Scientist: What is the target?

Colleague: A DUF4404 family protein from Gammaproteobacteria, possibly just one domain of it. The site spans helices and loops in its C-terminal half. Every structure and binding outcome here is computed, not measured.

Scientist: The target sequence is: MNEEKVKQLLKELLEEIGQGENPDEVLLGSAQRLQSDIDSLLNPDVDSSDNTVMDDMIALEAQFASSYPVAEKIVRELVNSLSRIGI

The starting 93-residue minibinder is: SRIAAFNYVMEESVRLARAGREEELERFLEESARTSPQAVRDVARYLESFEEAVRRVPEGALEALLEGFGYFDSPEEARRILRVARRVLRALQ

In silico complex, binder last:
Amino acid sequence: MNEEKVKQLLKELLEEIGQGENPDEVLLGSAQRLQSDIDSLLNPDVDSSDNTVMDDMIALEAQFASSYPVAEKIVRELVNSLSRIGI
Amino acid sequence: SRIAAFNYVMEESVRLARAGREEELERFLEESARTSPQAVRDVARYLESFEEAVRRVPEGALEALLEGFGYFDSPEEARRILRVARRVLRALQ
């Protein structure tokens, strides 16, 4: 259930960043990297001790402008959800 | 886990900073730097990224950025935590 929430939050994040007339390509690429890194982390065959998810989230935060306040909220909920999983 | 440790240190730092409990914030971050140094580094980096976003915010949009970020009522609370986190991390070097 927490994994499903994380996947839903990632979908919502990408939709939020990709919305609008001229989506920020750099920000969208960073969000896609976060999605890929989280998918790898949730894969039981992957060693989670070497994950970059926290680094990816920090990089995203630096790229948010005021235009994405909903995306900021989604990232915070991602942190909470990943914390509950124990990642 | 790295994210869980980040979340704990961030949430507690926010609580202490918002309450004006400066001496407790310093002691908490000093102890956190000894027991979970990566979490303190992640908090500092996250707040540096937030500060960069604050510098880029268009006029009149700061309130929306703060609400989206959700930890602080003002950037000054973030700067307070960041100053202490940087200082305790330098002491580890």
């Amino acid at each position: 259930m927490n994994e499903e929430k994380v996947k839903q939050l990632l979908k919502e994040l990408l939709e939020e960043i990709g919305q609008g007339e001229n989506p920020d390509e750099v920000l969208l690429g960073s969000a896609q990297r976060l999605q890929s890194d989280i998918d790898s982390l949730l894969n039981p065959d992957v060693d989670s001790s070497d994950n970059t998810v926290m680094d990816d989230m920090i990089a995203l935060e630096a790229q948010f402008a005021s235009s994405y306040p909903v995306a900021e909220k989604i990232v915070r909920e991602l942190v909470n959800s990943l914390s509950r999983i124990g990642i | 886990s790295r994210i869980a440790a980040f979340n704990y240190v961030m949430e507690e730092s926010v609580r202490l900073a918002r309450a004006g409990r400066e001496e407790e914030l310093e002691r908490f971050l000093e102890e956190s730097a000894r027991t979970s140094p990566q979490a303190v580094r992640d908090v500092a980096r996250y707040l540096e990224s937030f500060e960069e976003a604050v510098r880029r915010v268009p006029e009149g949009a700061l309130e929306a950025l703060l609400e989206g970020f959700g930890y602080f009522d003002s950037p000054e609370e973030a700067r307070r935590i960041l100053r202490v986190a940087r200082r305790v991390l330098r002491a580890l070097q």

Any binding benefit from isoleucine 3 to valine? In the binder's first helix, Ile3 packs against target Val53, Met54, Leu82 and Ile87.

Colleague: Yes, a predicted benefit, so it enters the working design. Val3 trades target Val53 for Val79 and keeps a backbone hydrogen bond to Ile87. The shorter branch may fit this hydrophobic patch better.

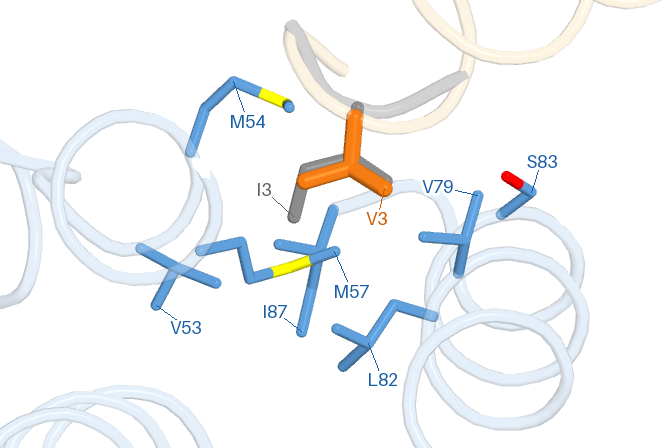
Isoleucine 3 to valine, with the old side chain gray, the new orange, and target residues including Met54, Val79, Leu82 and Ile87 blue. Dashes in these pictures mark polar contacts in a single prediction; the text follows the consensus of the predictions, so the two can differ.

Scientist: Would serine 49 to alanine plus glutamate 67 to aspartate be worth keeping? Ser49 hydrogen-bonds to the target's Ile58 backbone; Glu67 has no steady contact.

Colleague: Yes, predicted binding improves, and both stay. Ala49 still rests on target Glu61 and Ala62, while Asp67 forms a salt bridge with Lys73. That charge pair may help, but the mutations' contributions cannot be separated.

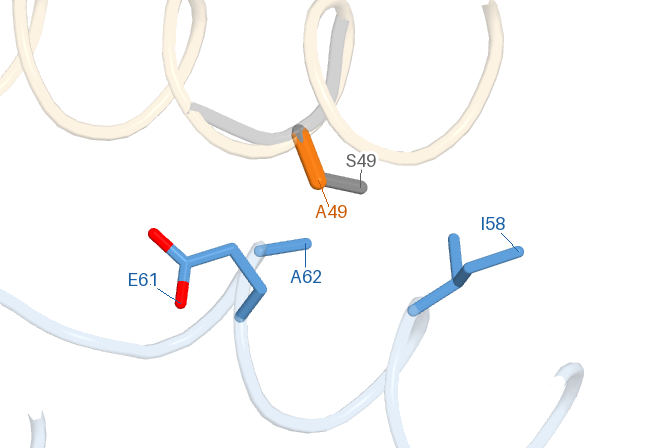
Serine 49 to alanine beside target Ile58, Glu61 and Ala62.

Scientist: Would the asparagine 7 to valine variant bind less well? Asn7 touches target Val79 and hydrogen-bonds to Asn80 and Ser83.

Colleague: Yes, far less well in the prediction. Val7 touches only Ser83, and binder Glu11 loses its salt bridge to target Arg76. The polar amide probably anchors this helix as valine cannot.

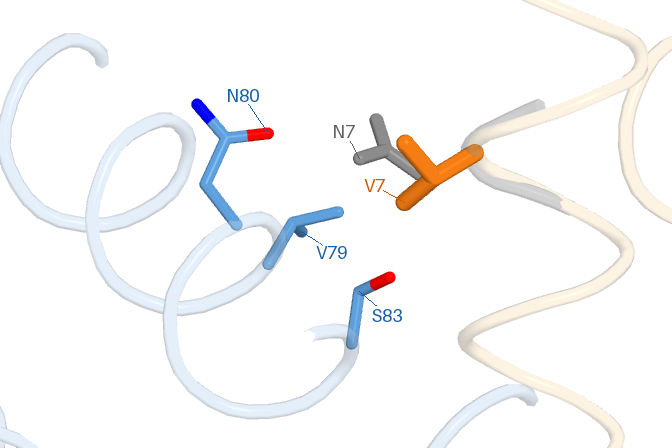
Asparagine 7 to valine beside target Val79, Asn80 and Ser83.

Scientist: Should arginine 2 to asparagine with arginine 56 to valine go into affinity maturation? Arg2 pairs with target Asp55, lies on Met54 and bonds to the Asn51 and Ile87 backbones; Arg56 bonds to Ala62's backbone.

Colleague: No, they severely undermine predicted binding. Asn2 only grazes the target, and Val56 makes no lasting contact. Losing either arginine's reach and charge could be responsible.

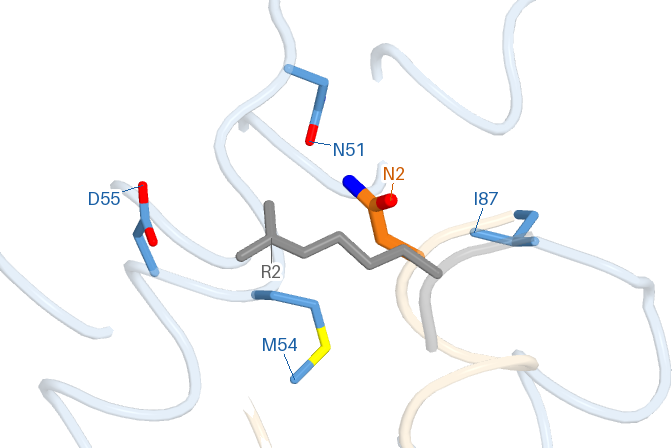
Arginine 2 to asparagine beside target Asn51, Met54, Asp55 and Ile87.

Scientist: Any benefit from arginine 45 to tyrosine? In the binder's third helix, Arg45 forms a salt bridge with target Asp55 and leans on Ile58.

Colleague: None; it's a major predicted liability. The variant has no reliable modelled placement, so its contacts are unknown. Presumably a neutral ring cannot replace the charge pairing.

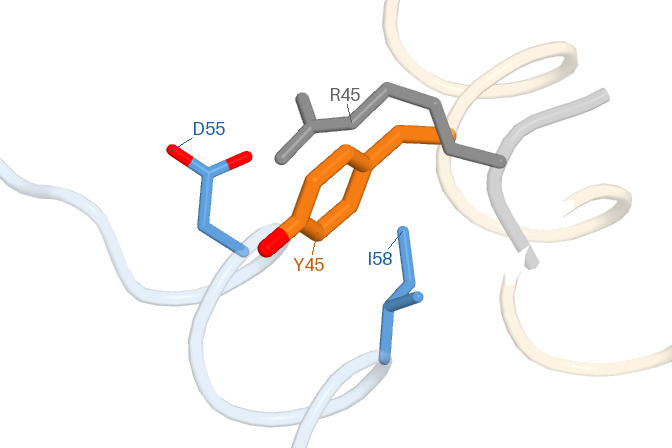
Arginine 45 to tyrosine beside target Asp55 and Ile58.

Scientist: Would tyrosine 46 to threonine be worth keeping? Tyr46 covers target Met54, Ile58 and Glu61.

Colleague: No, predicted binding declines. Thr46 just brushes Met54 and Ile58, and is probably too short to cover that surface.

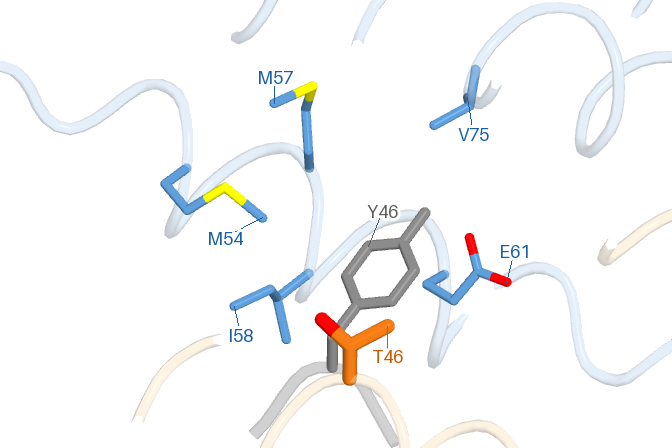
Tyrosine 46 to threonine beside target Met54, Ile58 and Glu61.

Scientist: Would aspartate 67 to arginine bind less well? Asp67 pairs with target Lys73.

Colleague: Yes, less well by prediction. Arg67 finds no stable partner. The salt bridge is gone, and a positive charge likely sits poorly near lysine.

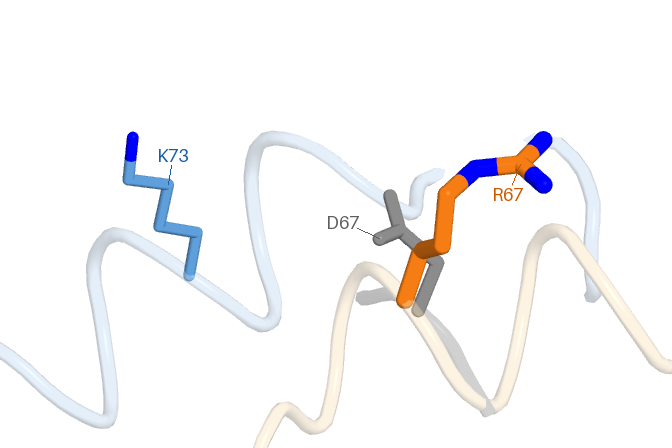
Aspartate 67 to arginine beside target Lys73.

Scientist: Should alanine 64 to lysine and leucine 65 to lysine go forward? In the binder's fourth helix, Ala64 skims target Ser66 and Pro69, and Leu65 skims Ala65 and Glu72.

Colleague: Yes, they boost predicted binding and join the working design. Lys64 bonds to the target's Ser66 backbone and packs against Pro69. Lys65 forms salt bridges with target Glu61 and Glu72 and bonds to Ala65's backbone. Long, positive side chains seem to suit this acidic area.

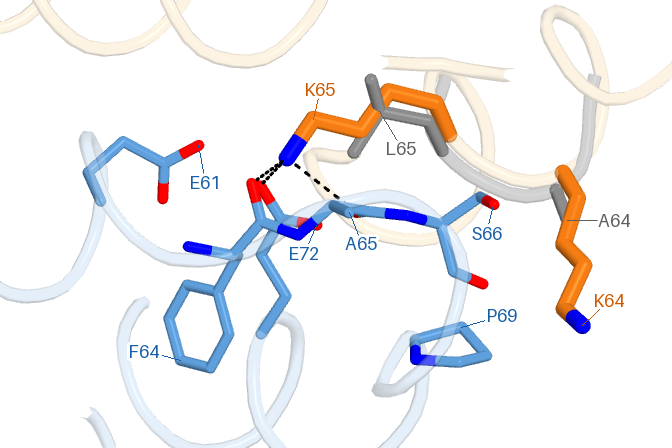
Alanine 64 to lysine and leucine 65 to lysine beside target Glu61, Ala65, Ser66, Pro69 and Glu72.

Scientist: Any benefit from glutamate 52 to aspartate? Glu52 has no consistent target contact.

Colleague: No predicted benefit, no harm. Asp52 also stays clear of the target, which probably explains it. We keep glutamate.

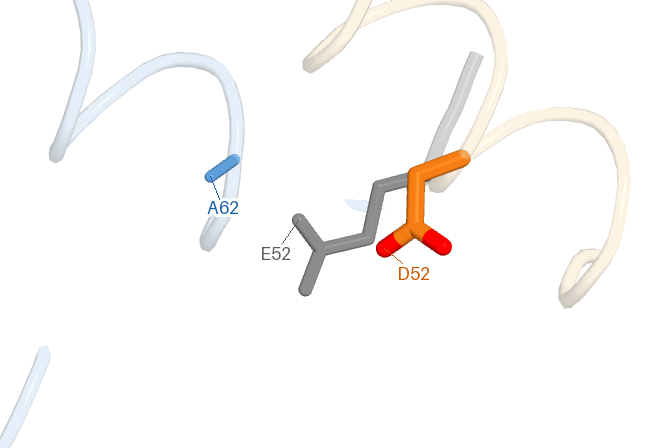
Glutamate 52 to aspartate near target Ala62.

Scientist: Would alanine 4 to serine be worth keeping? Ala4 sits against target Ser83 and shares a backbone hydrogen bond with Ile87.

Colleague: Not especially; predicted binding barely changes. Ser4 keeps the Ser83 contact without the backbone bond, suggesting that bond is dispensable. Alanine stays.

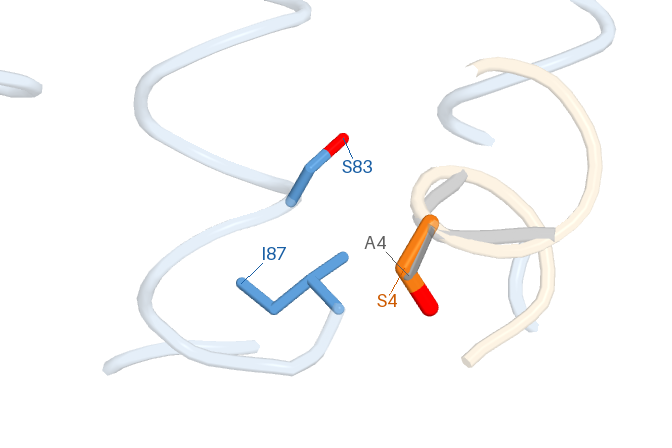
Alanine 4 to serine beside target Ser83 and Ile87.

Scientist: Would alanine 4 to glycine, removing the methyl against target Ser83, bind less well?

Colleague: No, about as well in the prediction. Gly4 hardly meets Ser83 or Ile87, so this position apparently contributes little. Again alanine stays.

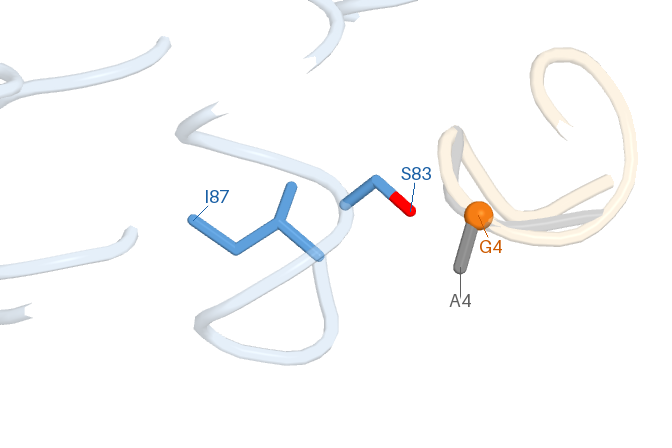
Alanine 4 to glycine beside target Ser83 and Ile87.

Scientist: Should the loop mutations proline 58 to leucine and tyrosine 71 to phenylalanine go forward? Pro58 grazes target Ser66; Tyr71 rests on Arg76.

Colleague: No, predicted binding falls sharply. Phe71 keeps Arg76 and adds Val79, but Leu58 makes no steady contact, and binder Arg56 and Val57 lose their partners. Removing proline may loosen that loop, though the lost hydroxyl could also matter.

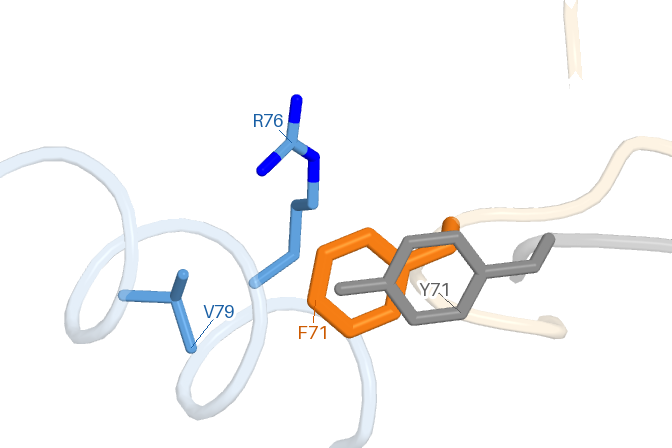
Tyrosine 71 to phenylalanine beside target Arg76 and Val79.

Scientist: Any benefit from alanine 61 to valine? Binder Ala61 lightly touches target Ser66.

Colleague: None; it's a large predicted liability. Val61 touches Ser66 just as lightly, so its own contacts don't explain the drop. Perhaps the branched side chain disturbs the binder's helix packing.

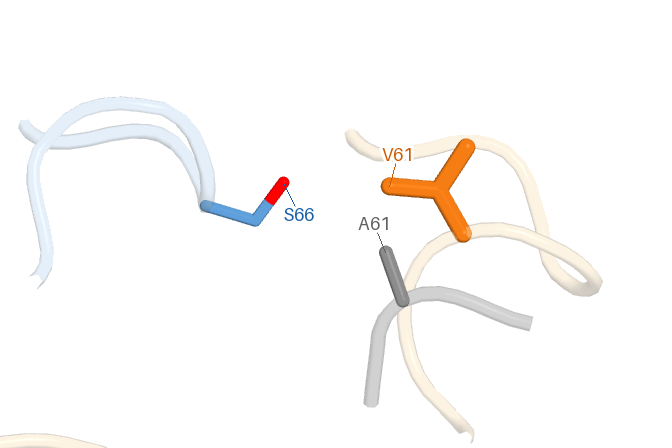
Alanine 61 to valine beside target Ser66.

Scientist: Would serine 1 to tyrosine with tyrosine 71 to glutamate be worth keeping? Ser1 brushes target Gly86 and Ile87; Tyr71 lies on Arg76.

Colleague: No, predicted binding declines steeply. Tyr1's backbone bonds to target Asp50 and Glu71 gains a salt bridge with Arg76, but binder Gly70 loses its backbone bond to that arginine. Either mutation may be responsible; a new salt bridge guarantees nothing.

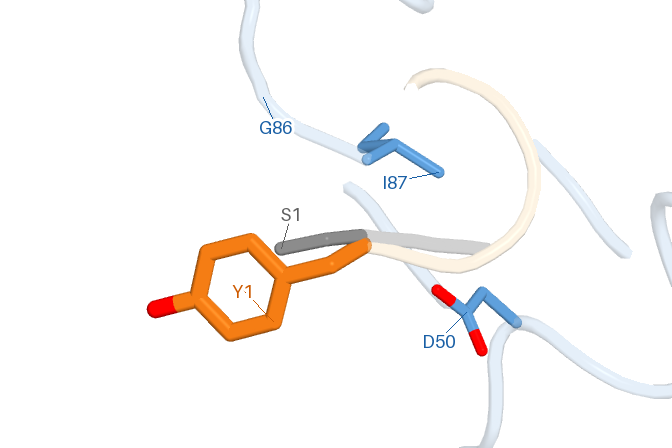
Serine 1 to tyrosine beside target Asp50, Gly86 and Ile87.

Scientist: Would phenylalanine 6 to tryptophan plus lysine 64 to tyrosine bind less well? Phe6 packs against target Met54 and Val79; Lys64 meets Pro69 and Ser66's backbone.

Colleague: Yes, far less well as modelled. Trp6 keeps the same partners, while Tyr64 keeps Pro69 but loses the hydrogen bond. That loss, or crowding by the larger tryptophan, could explain it.

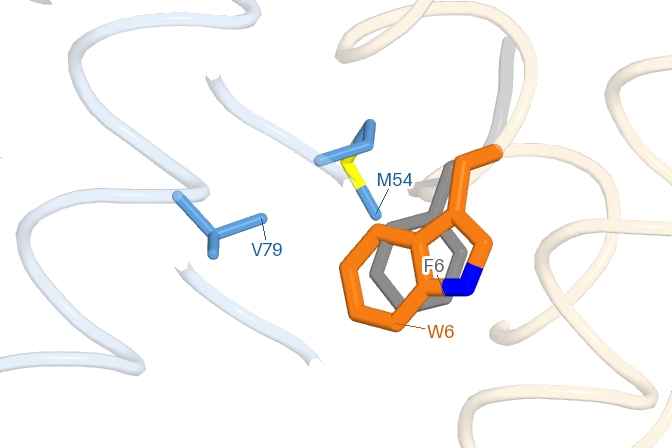
Phenylalanine 6 to tryptophan beside target Met54 and Val79.

Scientist: Should lysine 65 to glutamate go into affinity maturation? Lys65 bridges target Glu61 and Glu72.

Colleague: No, it badly undermines predicted binding. Glu65 touches target Ser66 and Pro69 but loses the salt bridges and the Ala65 backbone bond. The target's glutamates probably repel it.

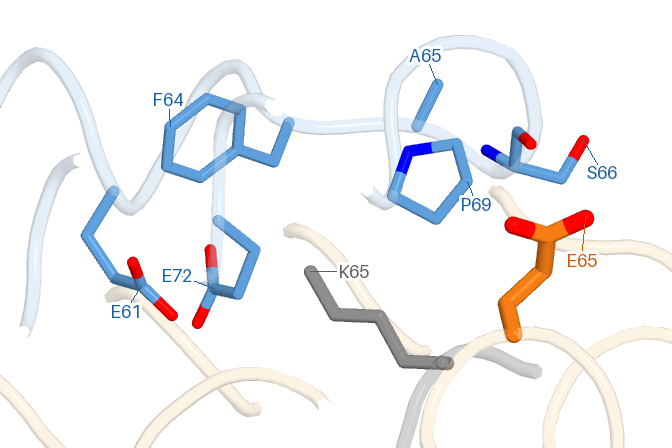
Lysine 65 to glutamate beside target Glu61, Ala65, Ser66, Pro69 and Glu72.

Scientist: Which design comes out best?

Colleague: The working design carrying Val3, Ala49, Lys64, Lys65 and Asp67. It is predicted to bind far better than the start, with a confidently modelled interface.

Its sequence is: SRVAAFNYVMEESVRLARAGREEELERFLEESARTSPQAVRDVARYLEAFEEAVRRVPEGALEKKLDGFGYFDSPEEARRILRVARRVLRALQ

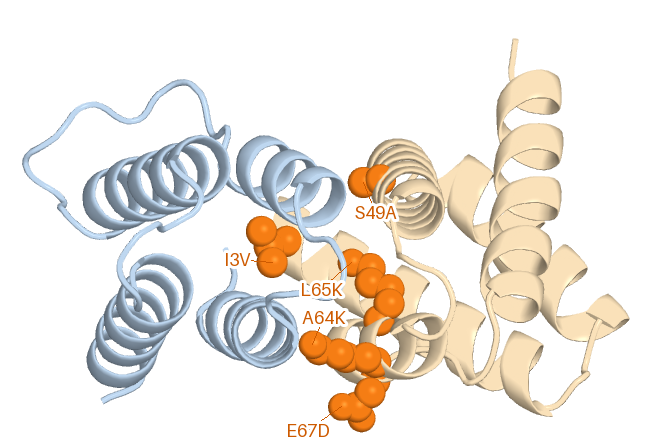
The final complex, with the target pale blue, the binder pale orange, and side chains differing from the start as orange spheres.

Scientist: So what does this target want from a binder?

Colleague: The predictions favor hydrophobic packing flanked by matched charges. Binder Val3, Phe6 and Tyr46 cover the patch formed by target Met54, Met57, Ile58, Val79, Leu82 and Ile87, while polar Asn7 bonds to target Asn80. Binder Arg45 and Arg2 meet target Asp55, Lys65 meets Glu61 and Glu72, and Asp67 meets Lys73.

Binder positions 4 and 52 tolerate the small changes tried. The predictions argue against reversing the charge at 65 or 67, tyrosine at 45, threonine at 46, and valine at 7 or 61. They also suggest keeping binder Arg2, Phe6, Arg56, Pro58, Lys64 and Tyr71, though each was changed only alongside another mutation.